The target was a fimbrial protein from Pseudomonadota.

Target sequence: MPALAPSHCSSRVSAWDLKKENVTQQDFSLDIRCDGMNPTTKPAVKIYFAGNSPRDGMLLTDGQGQAGMAQGVGVALTDSNGADLPFAKEQALTTTWTSSGTNTELYRFRGKARYVASGSEVKAGRADATLTYILQYN

Starting binder: QRESESSVRDSKGVTVTVVLRSRPVAVDDDDDDDPPEIIPQQTLRVKDDGTAVGTLRLFAKEPLRLRKRQ

Predicted structure:
Amino acid sequence: MPALAPSHCSSRVSAWDLKKENVTQQDFSLDIRCDGMNPTTKPAVKIYFAGNSPRDGMLLTDGQGQAGMAQGVGVALTDSNGADLPFAKEQALTTTWTSSGTNTELYRFRGKARYVASGSEVKAGRADATLTYILQYN
Amino acid sequence: QRESESSVRDSKGVTVTVVLRSRPVAVDDDDDDDPPEIIPQQTLRVKDDGTAVGTLRLFAKEPLRLRKRQ
């Protein structure tokens, strides 16, 4: 059950606010601890994403078209600078190395998430989304 | 003589733990004094090609609602 993070992309958001992209944005970070690494070199760790995504920076909510589920809604995902998160390996972003320990390297990726209108008619409902992240070591 | 380029050794020699932290950006006065970081951890298997894959569930505690502006 490791994916049950209270990753809080919640807001009291109306269809009007979603289409105007004036909704509560949530900061998040992934703190990445790699054990068993050689401490003499801090290798780069890169990240990219996968999921039900029509374009970089957009993740559609699950189950659209089913009763009780939101429709016309996605999660806009950016890095801390506001650039859309990549959903392709070739555009993977470098995470920030933060510190070393004994056989341990620590990295961080910071992002931002908010609900947005995805282009179709918006309907209220449950707005769950599934985001896959892929870490690359070199 | 280091075998770090071996894909098998990399997958066995590295354990990845990922911790998600999150908080609202547009915060009213009651969110900032001590953010509740109940932080689920994921231990990921590093594959032979040097990648680790994890999954996050993004959700709202309550269903999204339509707001009547007009």

All structures and binding outcomes here were predicted, with no affinity measurements behind them.

The first mutant, L20E with L44H, was expected to enhance affinity and became the current lead. Binder Leu20 had rested against target Phe28 and Leu30; glutamate kept Leu30 and hydrogen-bonded to target Tyr133, which binder position 44 no longer touched steadily. The binder also shifted, bringing its Asp10 to target Tyr137, so the gain may have reflected the new placement as much as either side chain.

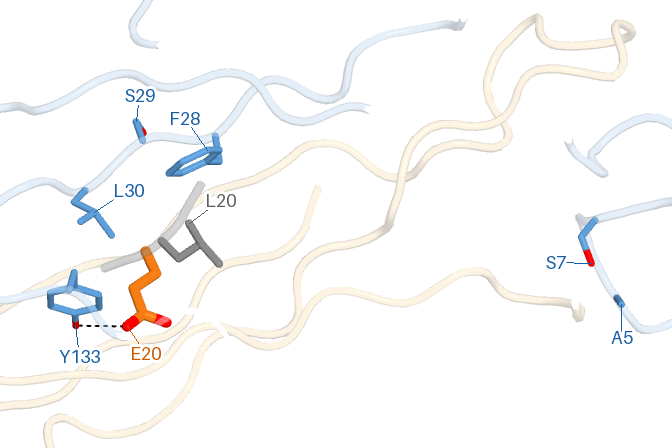
L20E beside target Phe28, Leu30 and Tyr133, with the old side chain gray, the new one orange and target residues blue. Here and below, any dashes link polar atoms that lie close in one sampled model; the description keeps to bonds found in a majority of the models.

Adding V19I, D34P and A52V was expected to enhance affinity, and all three were carried forward. Binder Val52 kept alanine's backbone pairing with target Leu135 and also reached Tyr137, plausibly burying more nonpolar surface. Binder Ile19 still paired with target Asp31, while Pro34 gave up aspartate's hydrogen bond to target Ser11. No edit could be credited alone.

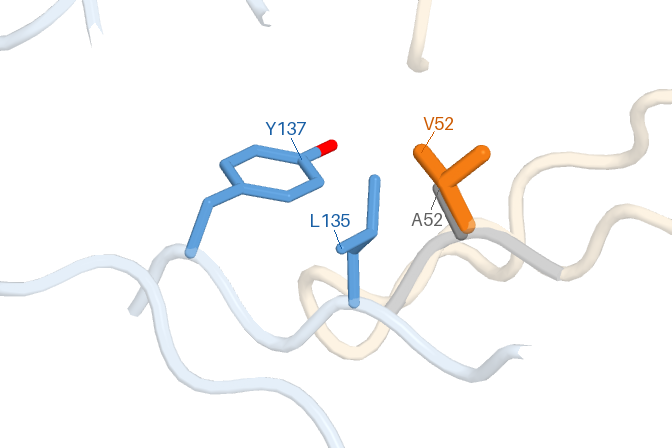
A52V beside target Leu135 and Tyr137.

For R23M, P35E, D49V and L56I, the expectation was reduced affinity. Binder Leu56 had lain against target Phe28, Leu131 and Tyr133, and isoleucine, which branches closer to the backbone, missed Phe28. Binder position 35 left target Thr24 through Gln26 for Ser11, and positions 23 and 49 lost backbone hydrogen bonds to target Gln26 and Asn138. Any of these could have contributed.

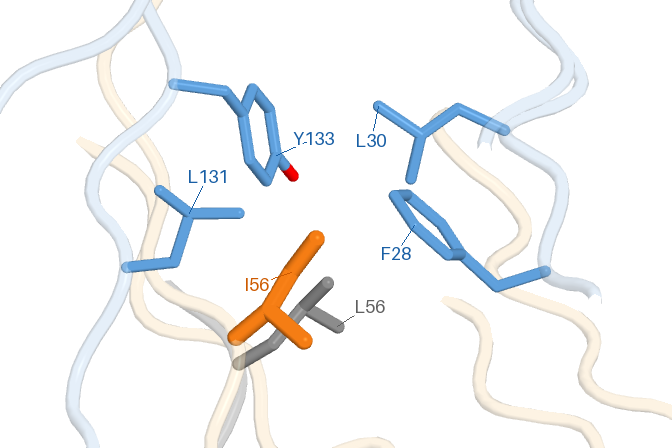
L56I among target Phe28, Leu30, Leu131 and Tyr133.

T15E, E20L and R21H together were expected to leave affinity about unchanged, so the current lead stayed. Binder Leu20 traded target Tyr133 for Phe28. Binder His21 replaced a salt bridge to target Asp31 with a hydrogen bond but removed a positive charge near target Arg108, while Glu15 put a negative charge beside target Asp35. Gains and losses may have cancelled.

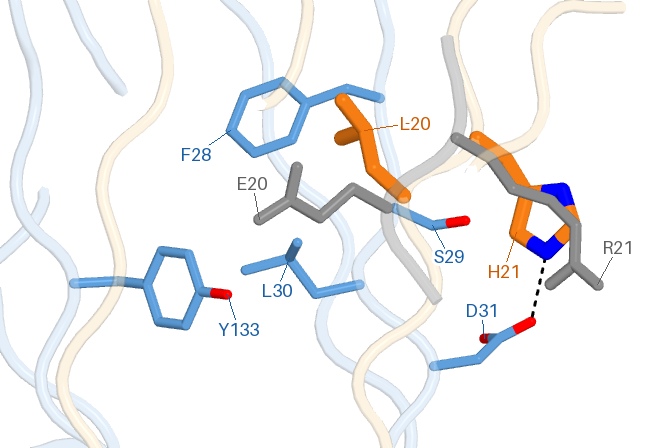
R21H and E20L with target Phe28, Ser29, Leu30, Asp31 and Tyr133.

The mutant carrying I19D, L56M, L64Q and R67V was expected to reduce affinity sharply. Binder Leu64 had nestled against target Tyr115 and Ala127 and paired with the Gly125 backbone; polar glutamine only grazed that region. Binder Asp19 faced a like charge in target Asp31, Met56 lost side-chain contact with target Leu131, and the binder shifted. Lost nonpolar packing and charge repulsion were both plausible causes.

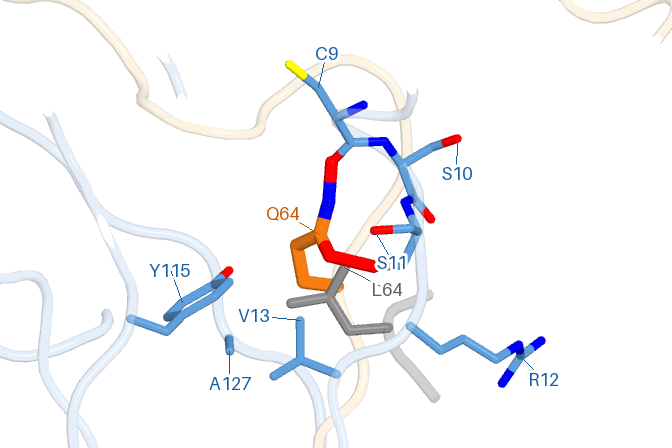
L64Q near target Ser10, Ser11, Tyr115 and Ala127, with the old binder laid onto the new pose.

Little change in affinity was expected from R21Q, A60S and P63G, and they were not kept. Binder Gln21 exchanged the salt bridge to target Asp31 for a hydrogen bond to Ser29. Binder Ser60 left target Tyr115 and hydrogen-bonded to Ala127 and Asp128, perhaps making up for the packing that binder Pro63 had supplied at target Gly125 and Arg126.

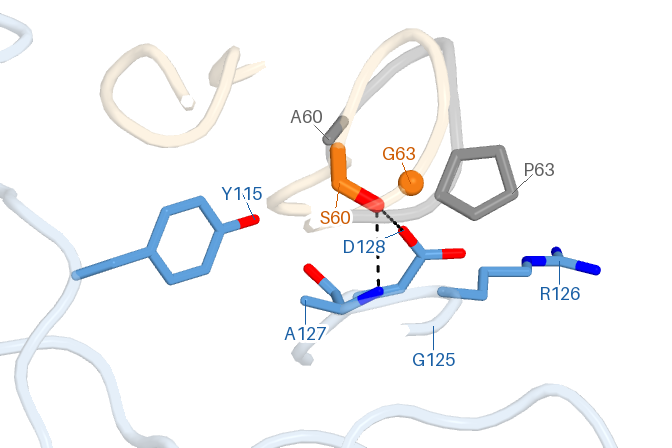
A60S and P63G beside target Tyr115 and Gly125 through Asp128.

Pairing V14H with L56T was expected to reduce affinity greatly. Binder Val14 had touched target Met37 and Tyr137, whereas histidine met only Gly36. Binder Thr56 held on to target Leu131 but lost Phe28 and Tyr133, and binder Glu20 also let go of Tyr133. Both edits put polar groups where aliphatic side chains had covered hydrophobic surface, a likely source of the loss.

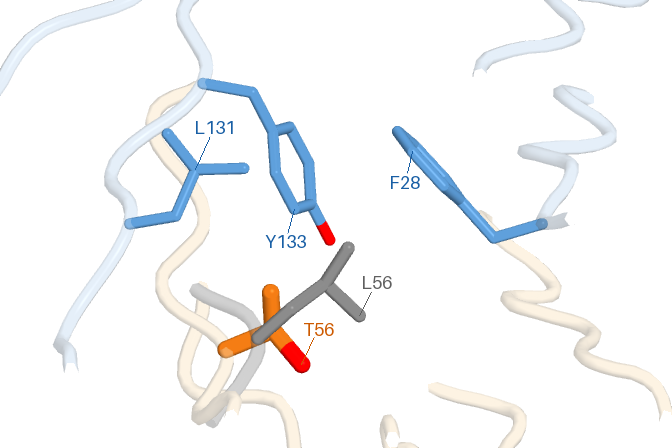
L56T with target Phe28, Leu131 and Tyr133.

G54M with P63L was expected to reduce affinity. Binder Met54 retained its backbone pairing with target Tyr133 and added side-chain contact, but the pose moved, and binder Val52 and Leu56 lost their packing against target Leu135 and Leu131. Binder Leu63 kept target Gly125 but not Arg126. Bulk in place of glycine may have disturbed the seating of the strand.

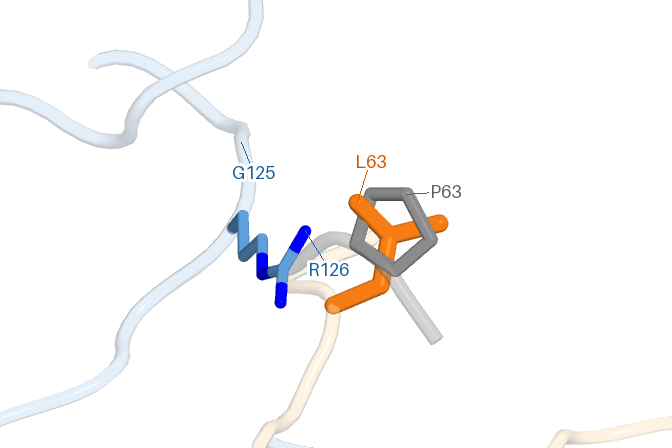
P63L next to target Gly125 and Arg126.

E20L and H44L, restoring both starting leucines, were expected to enhance affinity, and this mutant became the current lead. Binder Leu20 again lay against target Phe28 and Leu30, and Leu44 against target Tyr133. Both positions gave up hydrogen bonds to Tyr133, while binder Gln42 regained one. The opposite swap had also been favored, before V19I, D34P and A52V were present, and the contacts did not explain the reversal.

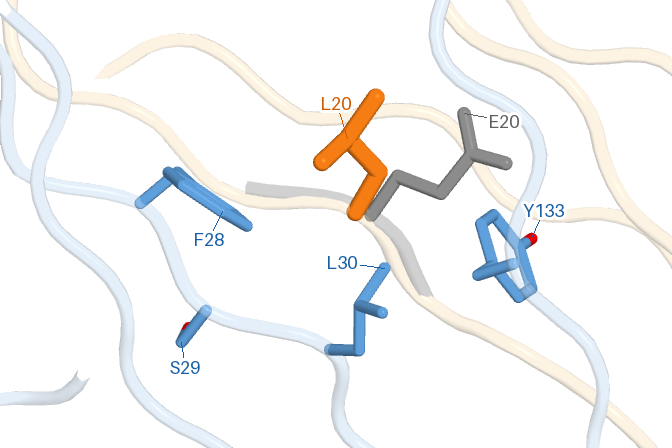
E20L with target Phe28, Leu30 and Tyr133.

Greatly reduced affinity was expected for I38V, G54H, L56F and L58A. Binder Ala58 kept its backbone bond to target Ala129 but lacked leucine's packing there, and Val38 fell short of target Phe28. Binder Phe56 kept leucine's partners, while His54 engaged the side chain of target Tyr133 and binder Leu44 lost it. Crowding around that tyrosine and a gap at position 58 were possible explanations.

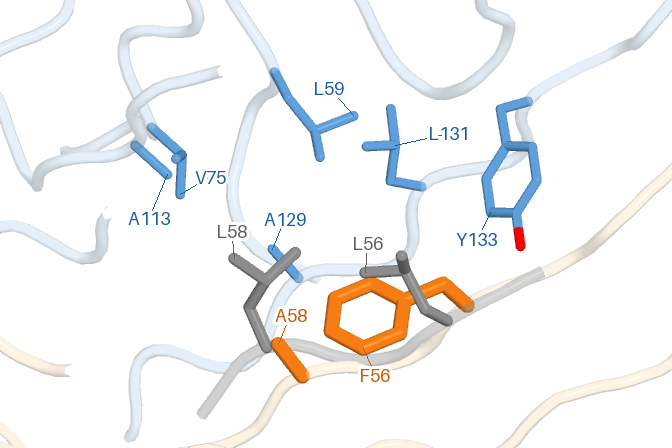
L56F and L58A among target Val75, Ala129, Leu131 and Tyr133.

The V14H and T17K mutant was expected to reduce affinity. Binder His14 again abandoned target Met37 and Tyr137 for Gly36, this time hydrogen-bonding to its backbone. Binder Lys17 stayed paired with target Arg33 but replaced threonine's packing with a nearby like charge. The new hydrogen bond apparently did not repay these costs.

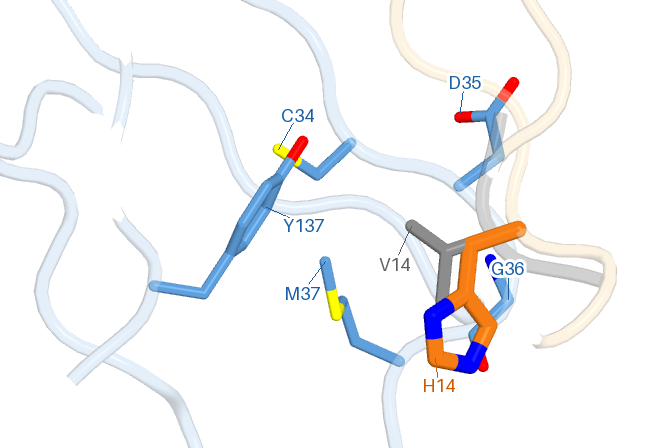
V14H near target Gly36, Met37 and Tyr137.

Combining I19P, P35D, V53I and L58N was expected to reduce affinity severely. The complex could not be modelled reliably, so the new contacts were unknown. Proline lacks an amide hydrogen and may have broken the pairing of binder position 19 with target Asp31, while asparagine put a polar group where binder Leu58 had covered target Ala129.

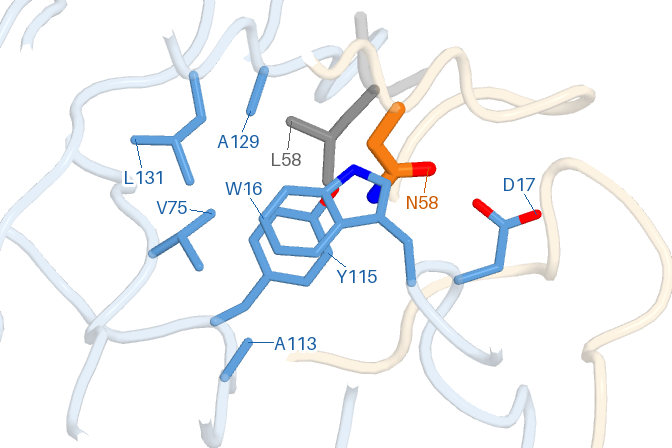
L58N with target Val75, Ala113, Ala129 and Leu131.

With V18T, P35S and P63S, affinity was expected to be reduced. Binder Val18 had packed against target Leu30 and Tyr133; threonine, similar in shape but polar, offered only a hydrogen bond to Tyr133. The binder's new serines also covered less than the prolines, losing target Gln25 and Gln26 at position 35 and Arg126 at position 63. Thinner packing was the likely common cost.

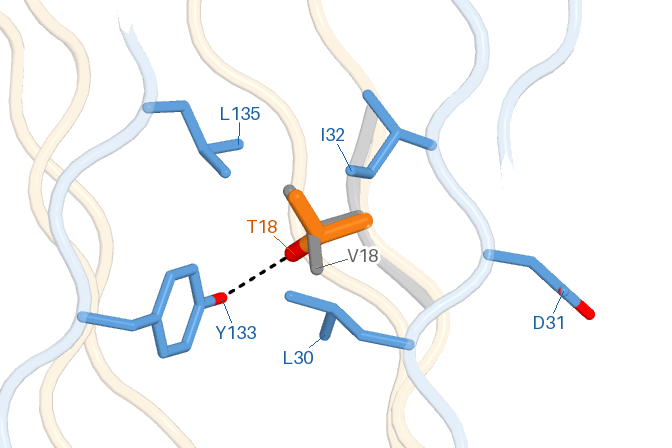
V18T beside target Leu30, Ile32 and Tyr133.

V18N plus R23Q was expected to reduce affinity by a wide margin. Binder Gln23 kept arginine's backbone bond to target Gln26, which cast suspicion on position 18. Asparagine there touched target Leu30 and Ile32 and hydrogen-bonded to Tyr133, but burying an amide among nonpolar residues was probably costly. Binder Leu20 also lost target Phe28, and Pro35 lost target Gln25 and Gln26.

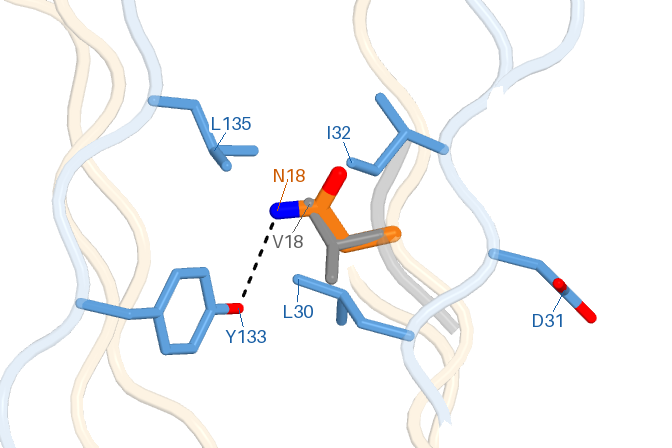
V18N among target Leu30, Ile32, Tyr133 and Leu135.

Affinity was expected to hold roughly steady with R23E and L66M, and the current lead was retained. Binder Glu23 bonded to target Gln26 and Asp27 through backbone interactions, which may explain why reversing the charge was tolerated. Binder Met66 still touched target Val122, though it lost Val13 and Ala124.

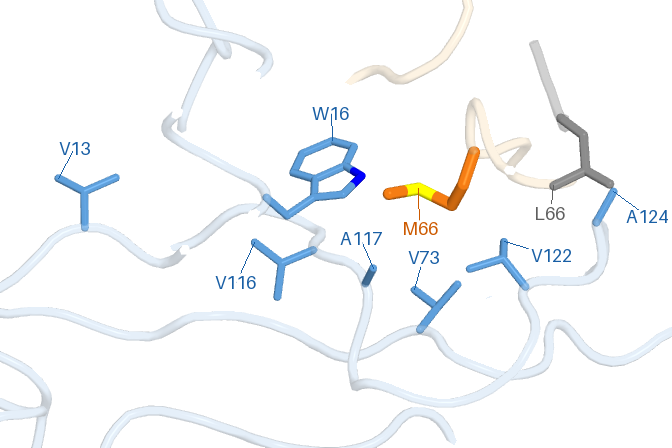
L66M near target Val13, Val122 and Ala124.

L20F and A60L were expected to make little difference to affinity and were not adopted. Binder Phe20 met target Phe28 and Leu30 just as leucine had. Binder Leu60 stayed against target Tyr115, added Ala127, and moved its backbone hydrogen bond from Tyr115 to Asp128. Both sites seemed to accommodate extra bulk without a net reward.

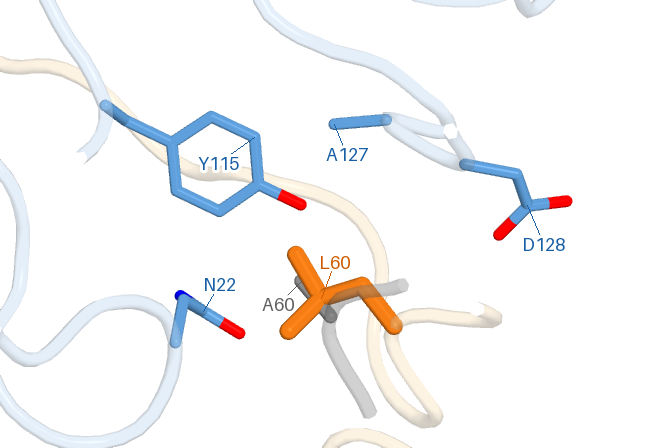
A60L with target Tyr115, Ala127 and Asp128.

A mutant with V14Y, S22H, V52L and P63Q was expected to reduce affinity. Binder Tyr14 kept target Tyr137 but, like histidine, exchanged Met37 for Gly36. Binder Leu52 lost side-chain contact with target Leu135. These losses may have outweighed the firmer contact of binder His22 with target Phe28, while binder Gln63 kept proline's partners.

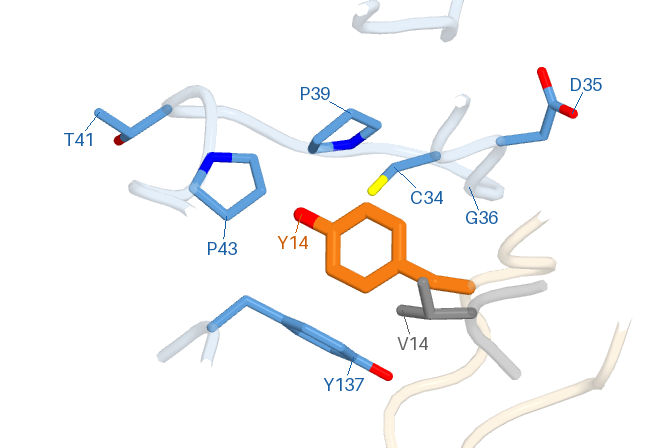
V14Y beside target Cys34, Gly36 and Tyr137.

E5R, S6R, V14I and P40M were expected to enhance affinity and were all taken into the current lead. Binder Ile14 preserved contact with target Met37 and Tyr137 and extended to Cys34. Binder Met40, where proline had made no steady contact, reached target Phe28 as Leu20 left it. Binder Arg5 sat near the like charge of target Arg33 and Arg6 had no steady partner, so added hydrophobic packing was the likelier benefit, though no edit was isolated.

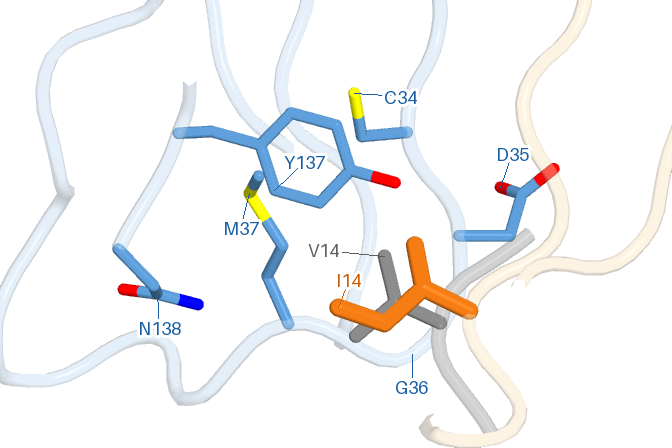
V14I with target Cys34, Met37 and Tyr137.

I19T with L64A was expected to reduce affinity drastically. No dependable bound structure emerged, so explanations rested on the old contacts. Alanine was probably too short to replace binder Leu64 against target Tyr115 and Ala127. A contribution from threonine at binder position 19, which had paired with target Asp31, could not be excluded.

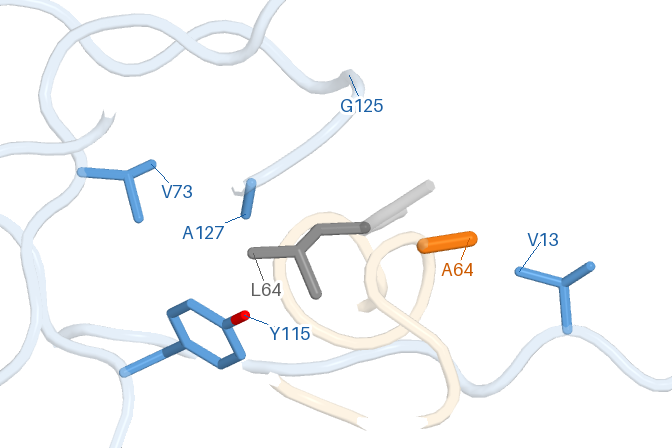
L64A near target Val73, Tyr115, Gly125 and Ala127, with the mutant laid onto the earlier design's pose.

The best design overall carried E5R, S6R, V14I, V19I, D34P, P40M and A52V. Together these edits were expected to enhance affinity greatly over the start, and the interface was modelled with confidence.

Final binder: QRESRRSVRDSKGITVTVILRSRPVAVDDDDDDPPPEIIMQQTLRVKDDGTVVGTLRLFAKEPLRLRKRQ

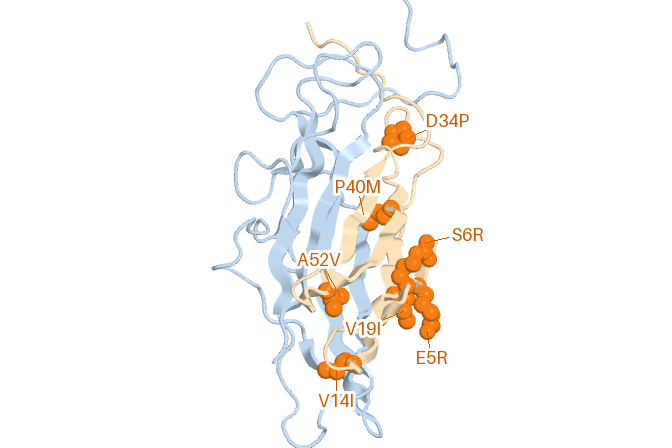
The final complex, with the target pale blue, the binder pale orange and side chains that differ from the start as orange spheres.

The predictions favored a binder that paired backbones with two target strands, using positions 15 to 23 along target Asp35 to Asp27 and positions 52 to 58 along target Leu135 to Ala129. On that frame they preferred aliphatic side chains of the right shape: isoleucine or valine at 14 for target Met37 and Tyr137, valine at 18 for Leu30, valine at 52 for Leu135 and Tyr137, leucine at 56 for Leu131 and Tyr133, and leucine at 58 for Val75 and Ala129. Binder Leu64 against target Tyr115 and Ala127 and Met40 against target Phe28 extended the interface, and the favored designs retained Ile19, Pro35 and Gly54. Binder positions 20, 21, 23, 60 and 66 were more forgiving.

The predictions disfavored polar residues at binder positions 18, 19, 56, 58 and 64, aromatic rings at 14, proline at 19, bulk at 54, and trimming 58 or 64 to alanine. Even nonpolar replacements for Leu56 appeared only in poorer mutants, as did new like charges at 17 and 19 facing target Arg33 and Asp31. Because edits always came in groups, each preference was an inference, but at positions 14 and 18 a new hydrogen bond looked a poor substitute for a close nonpolar fit.